A phenylalanine on a loop of the target, a group 1 family glycosyl transferase from Hydrogenothermaceae, lent its ring to a largely hydrophobic site. Around it lay further aromatic and aliphatic side chains, along with a few charged ones.

Target sequence: MEILSMKILWINANPNPNPGGTEAHSIDFINNLENIPDITIYKAVAKGSFVDKNTTDRNKFYISLKSEFSPVNTIKLINLARKLKPDFVIGNNGNEYINTFLAGKLSGSKIILFRHMLNYQPFFNKKFILPKVDKIFAVSQASKNRLLKDGVPENKIEILPNFIDEEKFYYSSQEKQSVRKQLNISPNEIVITFIGKVDRGKGIYDYVEVCKELHTIFKNLKFLIIGDGRDLKPALERFKNYSLQDKVITTGNVVNPHWYLKAADVVLVLSKGEESFGRTVIEGFAVKSLVVVYDVENLKYLIENYKTGLIVEKGNINQAVDSIKKVLKDNSLYNTITENAYQEFLQKYTKKKVLQEFLSKLKALL

The starting design was a helical minibinder of 70 residues: SEEEKFEKLKKILEDLFFFDAKYQSDEETYKNFFPNYGPKINPKDLSEEQVKKIDEIVEKKVDDLFEVLN

Backbone model:
């Protein structure tokens, strides 16, 4: 099978220098695609942005689209696309979609949009731009559902999930033992884990209550909190008030959260708001842990209940505890669920699988 | 000339961005960029025929851009 040569103009002109999910996705795709023979990535980014700082200077062009009503910058982008004559122009942010459309239309390129957010599109985009592009990649079923409600034709939409880097997030019983030794966790202890921004919206207080109730059932628990946030100190005070402070391990913000996550037996993803993708769920799959979510979008679409993880009613602490208890008391069920979750990660969400699927879908449009 | 080409492109894009802003930008943003255009319109007030007419105008503006570039 021959490798088809492709030229891609990747647009992410968000000027924000701080981390964001849409920008992290662009960084991941650009940097990995740049290393594939016969793939040429041109990148149009905002100077000083998070994407600018985390991608190479190879084929990089500076553009400002902060104001979508700047004809000068739009002309610059159109002229760039016409000069480069890419096979694809790719837009990532809602305020870039009109510029991406014009650049592609006027350069004869296929027009691809990524839809990262759950917010509904403004009238102009949903009526006059989105229906006229060649393909829209929705990062999740939740994102696809929103595009359908906006009236985008279904044949324009495909789900292409974010990938989780299998070189960082993976299962190894040896490394699990090593990180547990580093954290003073005994081999026979069950690790109930929180990972991410430590705040009320991500469910840190529900995590505390589930942990407290599980402690009444199981003697051999440890409570691992990977991350930091405004509600970390109040959460630790609640553990102290329950006389559980000696069972709690915190990492703060670390550069290598994937290492600490390998210690987990159970990962609680108790977000109360809607998630556009839900990376934490798939990270939990990748380390072969039991993932528990509230029945919110998109989290409920990532899990098949009692097959790849657990879905419980939002805010229902007792249901979460009862479901976790059922699985933890049945080793065969625990092993089946966590193995199924791990296989789903390997089959759908690895860097290799997602990038192969991406390129295959682009090739089909040529 | 290249200056004439640039000004033509700029004018067509300003008209196109006017349609974009008229239906989706907040009042302050719209007034700042398009002070000489009419009031904003709530898109829920548009008929199916008006939406079709706007679509035709958008397509024409894209065609006009193509003509100037070629």
């Amino acid at each position: 099978m021959e490798i088809l040569s492709m030229k891609i103009l990747w647009i992410n002109a968000n000027p924000n220098p701080n981390p964001g999910g849409t920008e992290a996705h662009s960084i991941d795709f650009i940097n990995n695609l740049e290393n594939i023979p016969d793939i040429t990535i041109y990148k149009a980014v905002a100077k000083g942005s998070f994407v600018d700082k985390n991608t190479t200077d190879r084929n990089k062009f500076y553009i400002s689209l902060k104001s979508e009503f700047s004809p000068v910058n739009t002309i610059k982008l159109i002229n760039l696309a016409r000069k480069l004559k890419p096979d694809f122009v790719i837009g990532n942010n809602g305020n870039e979609y009109i510029n991406t459309f014009l650049a592609g239309k006027l350069s004869g390129s296929k027009i691809i949009l990524f839809r990262h957010m759950l917010n509904y599109q403004p009238f102009f985009n949903k009526k006059f731009i989105l229906p006229k592009v060649d393909k829209i990649f929705a990062v999740s079923q939740a994102s696809k559902n929103r595009l359908l409600k906006d009236g985008v034709p279904e044949n324009k939409i495909e789900i292409l999930p974010n990938f989780i880097d299998e070189e960082k997030f993976y299962y190894s019983s040896q490394e699990k033992q090593s990180v547990r030794k580093q954290l003073n966790i005994s081999p026979n202890e069950i690790v109930i884990t929180f990972i991410g921004k430590v705040d009320r919206g991500k469910g840190i207080y529900d995590y505390v209550e589930v942990c407290k109730e599980l402690h009444t059932i199981f003697k051999n628990l440890k409570f691992l909190i990977i991350g930091d946030g405004r509600d970390l100190k109040p959460a630790l005070e609640r553990f102290k008030n329950y006389s559980l402070q000696d069972k709690v391990i915190t990492t703060g913000n670390v550069v290598n959260p994937h290492w600490y996550l390998k210690a987990a037996d159970v990962v609680l993803v108790l977000s109360k708001g809607e998630e556009s993708f839900g990376r934490t769920v798939i990270e939990g799959f990748a380390v072969k842990s039991l993932v528990v979510v509230y029945d919110v979008e998109n989290l409920k679409y990532l899990i098949e209940n009692y097959k790849t993880g657990l879905i419980v009613e939002k805010g229902n602490i007792n249901q979460a505890v009862d479901s976790i208890k059922k699985v933890l008391k049945d080793n065969s069920l625990y092993n089946t669920i966590t193995e199924n979750a791990y296989q789903e990660f390997l089959q759908k969400y690895t860097k290799k699988k997602v990038l192969q699927e991406f390129l295959s879908k682009l090739k089909a449009l040529l | 000339s290249e200056e004439e080409k640039f000004e033509k492109l700029k004018k067509i894009l300003e008209d196109l961005f006017f349609f974009d802003a008229k239906y989706q930008s907040d009042e302050e943003t719209y007034k700042n960029f398009f002070p000489n255009y009419g009031p904003k319109i709530n898109p829920k007030d548009l008929s199916e025929e008006q939406v079709k007419k706007i679509d035709e105008i958008v397509e024409k503006k894209v065609d006009d851009l193509f003509e100037v570039l070629n």

The binder's first helix lay against that ring, Phe69, and against target Pro71, Ile75 and Phe124. Its third helix ran from target Phe128 and Lys132 to Leu106 and Arg82. Each variant carried one mutation and was compared with the incumbent, the best design so far. All structures and outcomes here came from computation, and no affinity was measured.

The first mutation, L69N, replaced a leucine near the binder's C-terminus that touched target Arg82 and Leu106 and made a backbone hydrogen bond to Arg82. Predicted binding was much weaker. The variant could not be placed on the target with confidence, so its contacts were unknown, but a small polar amide probably could not replace leucine's hydrophobic surface.

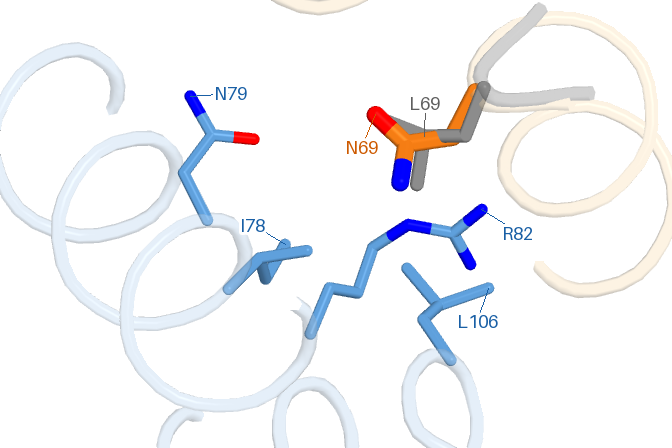
L69N beside target Ile78, Arg82 and Leu106, with the old side chain gray, the new one orange and target residues blue. Only one of the repeated predictions is pictured each time, with dashes for its possible hydrogen bonds; the discussion ignores those that don't recur across predictions.

S25L altered a binder loop serine that only grazed target Glu68 and Phe69. Predicted binding hardly changed, and the starting design remained the incumbent. The leucine did settle against Phe69, but binder Asp20 lost contact with that ring, so one contact may simply have replaced another.

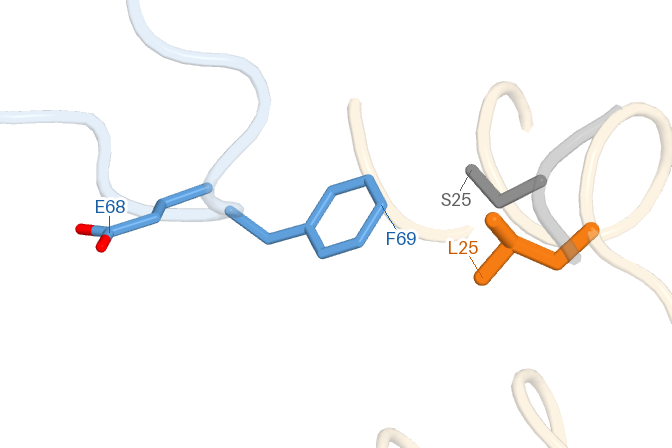
S25L beside target Glu68 and Phe69.

In the first helix, binder Leu13 rested on target Pro71, Thr74 and Ile75. The mutation L13A made predicted binding far weaker. Alanine reached only Pro71, and binder Asp20 again parted from target Phe69. The lone methyl group probably left a gap where leucine had filled the interface.

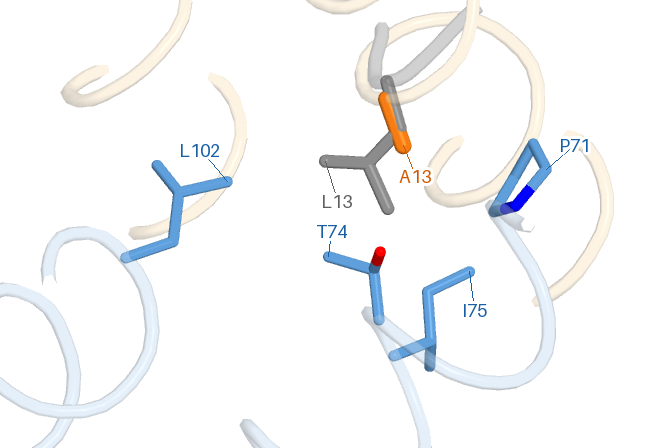
L13A among target Pro71, Thr74 and Ile75.

P43L exchanged a binder loop proline that lay against target Phe123. Predicted binding weakened sharply, and no reliable arrangement of the complex emerged. Leucine is also hydrophobic, so the loss may have reflected proline's compact shape or its restraint of the backbone.

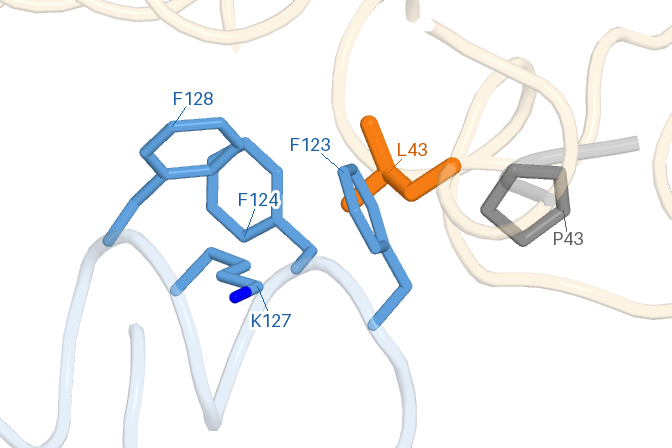
P43L, laid onto the earlier design's pose, near target Phe123, Phe124 and Phe128.

Binder Val58, in the third helix, touched only target Phe124. With V58F, predicted binding was stronger, and the variant became the incumbent. The new ring kept Phe124 and reached target Phe101, Phe128, Ile129 and Lys132, although binder Asp20 lost touch with target Phe69. It seemed to fill an aromatic hollow that valine was too short to occupy.

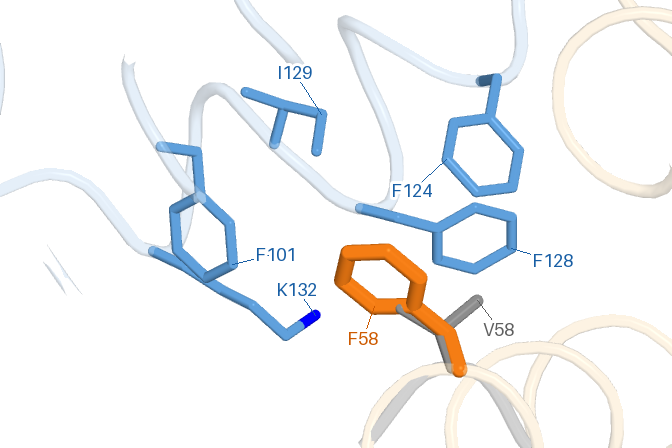
V58F among target Phe101, Phe124, Phe128, Ile129 and Lys132.

On this background, Q24Y replaced a binder glutamine that touched target Pro122 and Phe124 and hydrogen-bonded to both the backbone and the side chain of Asn125. The variant was predicted to bind more weakly. Tyrosine gave up these interactions and merely brushed target Glu68, while binder Phe6 gained a contact with target Val72. The slender amide apparently suited a polar spot that the bulky ring could not use.

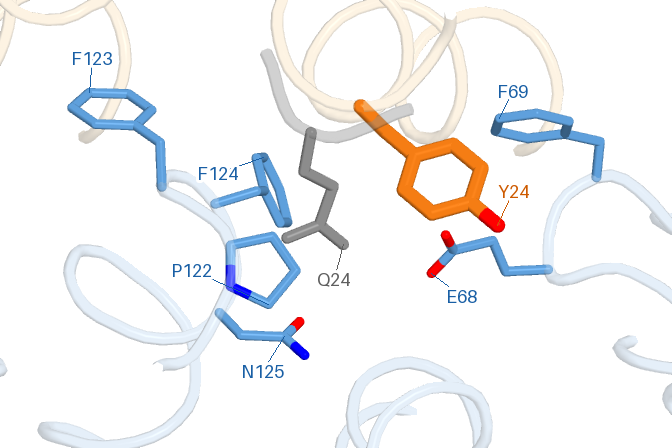
Q24Y near target Glu68, Pro122, Phe124 and Asn125.

Next door, binder Tyr23 leaned on target Phe123. Weaker predicted binding followed the mutation Y23Q. Glutamine still met Phe123, but binder Gln24 lost its packing against target Phe124, and binder Phe33 drew away from target Phe69. An aromatic ring probably covered Phe123 better and helped seat the surrounding residues.

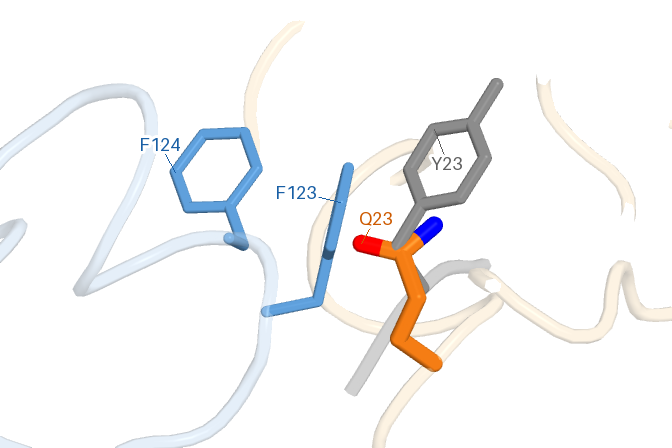
Y23Q beside target Phe123 and Phe124.

L46M changed another binder residue in contact with target Phe123, this time a loop leucine. Predicted binding was weaker. Methionine touched the same ring, so the contacts did not explain the difference, though a more flexible chain may have cost more to hold in place.

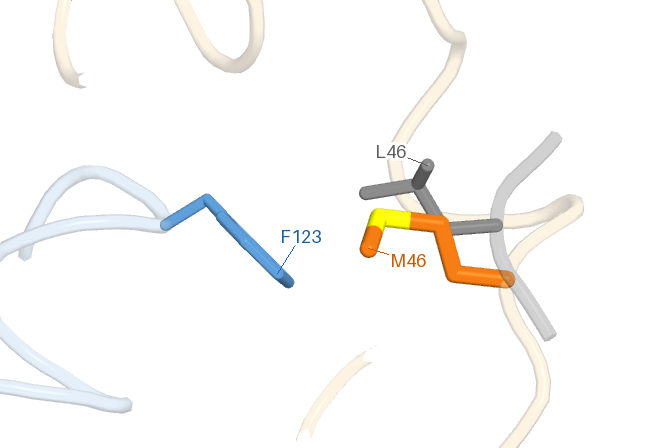
L46M beside target Phe123.

F58L revisited the binder phenylalanine that sat among target Phe101, Phe124, Phe128, Ile129 and Lys132. The variant had weaker predicted binding than the incumbent. Leucine retained only Phe124 and Phe128. Elsewhere, binder Glu59 stopped packing against target Lys132, and binder Phe6 picked up target Val72. Like valine, leucine appeared too small for the hollow.

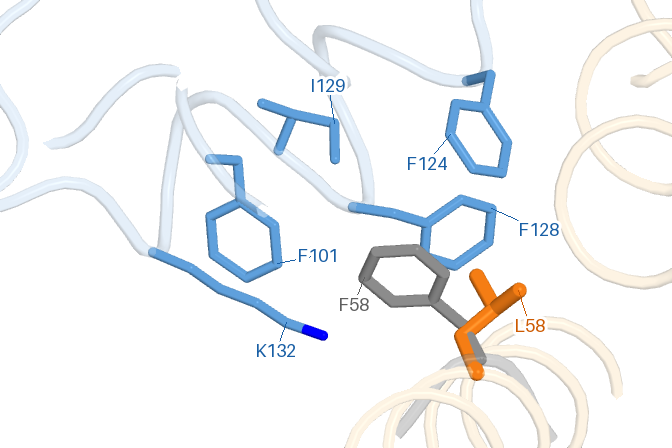
F58L among target Phe101, Phe124, Phe128 and Ile129.

L69M returned to the binder leucine that touched target Arg82 and Leu106. Here predicted binding weakened. Methionine preserved the packing and backbone hydrogen bond with Arg82, but traded Leu106 for target Ile78. Together with the asparagine variant, this suggested that leucine's branched shape mattered as well as its hydrophobicity.

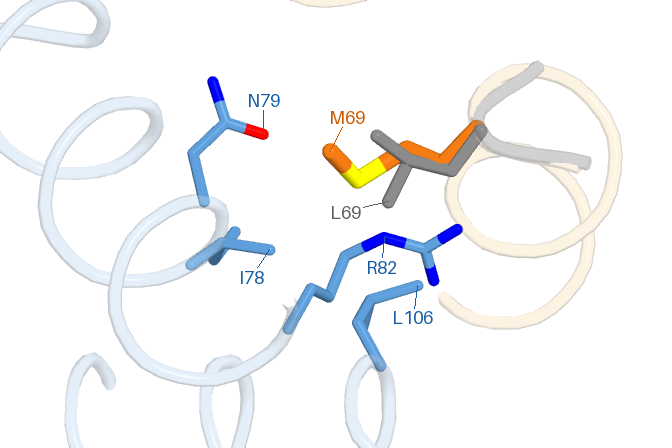
L69M near target Ile78, Arg82 and Leu106.

With P43I, the binder proline against target Phe123 gave way to isoleucine. The result was weaker predicted binding, even though isoleucine still touched Phe123. Neither aliphatic replacement had matched proline, consistent with a role for its ring in shaping the loop.

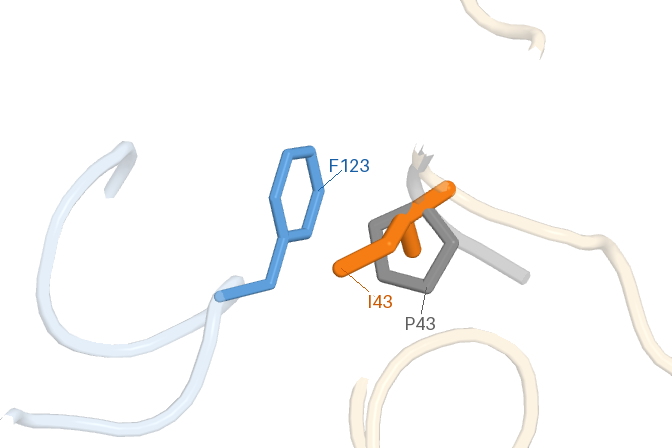
P43I beside target Phe123.

Binder Lys10 lay against target Pro71 in the incumbent. K10L was predicted to bind more weakly. The leucine kept Pro71 and added target Val72 and Ile75, so the contacts offered no explanation. A wider hydrophobic footprint did not guarantee a better prediction.

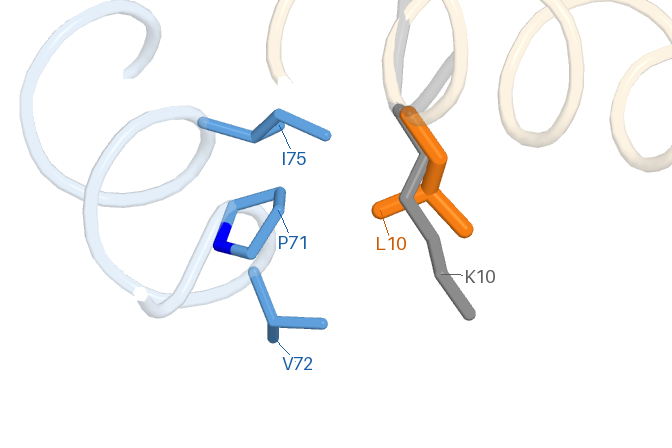
K10L near target Pro71, Val72 and Ile75.

L16V shortened a binder leucine that touched target Leu102. Predicted binding stayed about the same, and the mutation was not kept. Valine lost Leu102 and only skimmed target Ile98, while binder Phe6 gained target Val72 and binder Phe58 lost target Lys132. The Leu102 contact seemed to contribute little.

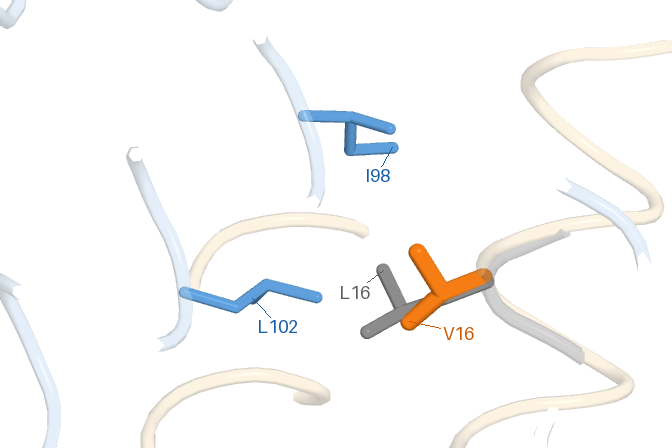
L16V near target Ile98 and Leu102.

D20I replaced a binder aspartate that touched target Ile98 and Phe124 and sat close to the like charge of Glu68. Predicted binding grew stronger, and this variant, which also carried V58F, became the incumbent. Isoleucine kept Ile98 and Phe124 and added target Phe69. Elsewhere, binder Leu69 gained target Ile78, while binder Lys10, Phe33 and Phe58 lost target Pro71, Phe69 and Lys132, respectively. The benefit probably came from removing a repelled carboxylate and giving hydrophobic surroundings a hydrophobic partner.

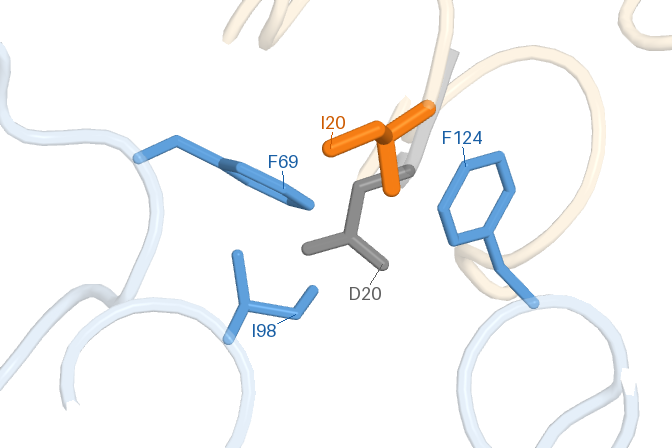
D20I among target Phe69, Ile98 and Phe124.

Binder Ile54, in the third helix, rested against target Phe128. I54T left predicted binding essentially unchanged and was not carried forward. Threonine is likewise branched at the beta carbon and maintained the contact, which may explain why its hydroxyl was tolerated.

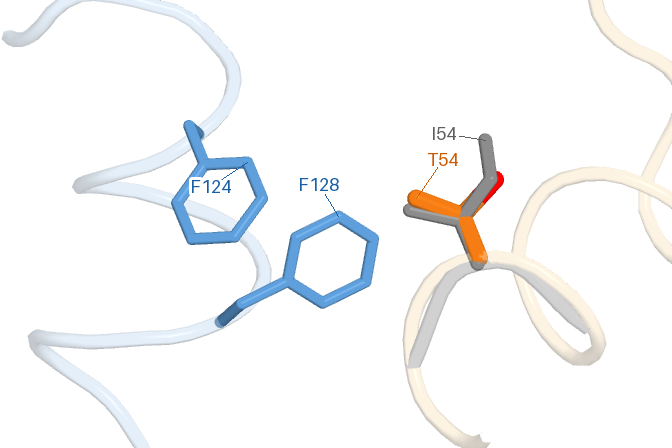
I54T beside target Phe124 and Phe128.

F66K put a lysine in place of the binder phenylalanine touching target Leu106. Predicted binding was comparable, and the incumbent stood. Lysine still contacted Leu106, perhaps through its methylene chain, with its charge left in solvent.

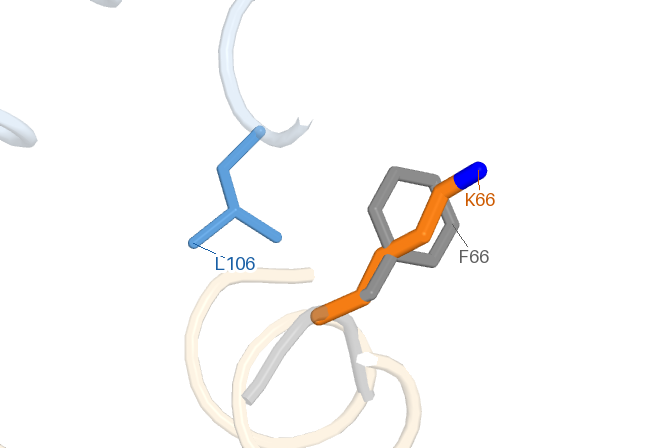
F66K beside target Leu106.

The best design overall carried V58F and D20I. It had a confidently modelled interface and stronger predicted binding than the starting design.

Final sequence: SEEEKFEKLKKILEDLFFFIAKYQSDEETYKNFFPNYGPKINPKDLSEEQVKKIDEIFEKKVDDLFEVLN

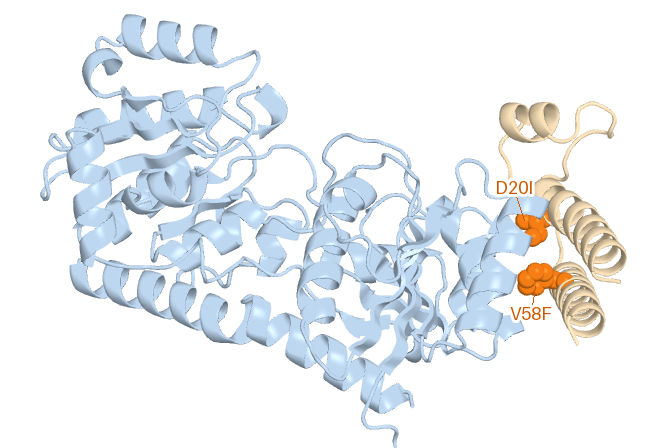
The final complex, with the target pale blue, the binder pale orange and the side chains changed by V58F and D20I as orange spheres.

The predictions favored hydrophobic side chains fitted to particular spaces on this target. Binder position 58 did best with an aromatic ring among target Phe101, Phe124, Phe128 and Ile129, and position 20 with isoleucine between target Phe69, Ile98 and Phe124. Leucine was preferred at position 13, over target Pro71, Thr74 and Ile75, and at position 69, beside target Arg82 and Leu106. Around target Phe123, the favored binder residues were Tyr23, Pro43 and Leu46, while binder Gln24 supplied hydrogen bonds to target Asn125. Binder positions 16, 25, 54 and 66 tolerated the one substitution tried at each.

The predictions argued against an acid near target Glu68, smaller side chains at binder positions 13 and 58, and methionine in place of leucine at 46 or 69. They also disfavored giving up the loop proline or the hydrogen-bonding glutamine. Added hydrophobicity brought no predicted gain at binder position 25 and a loss at position 10, so it seemed to help only where the target offered a matching space.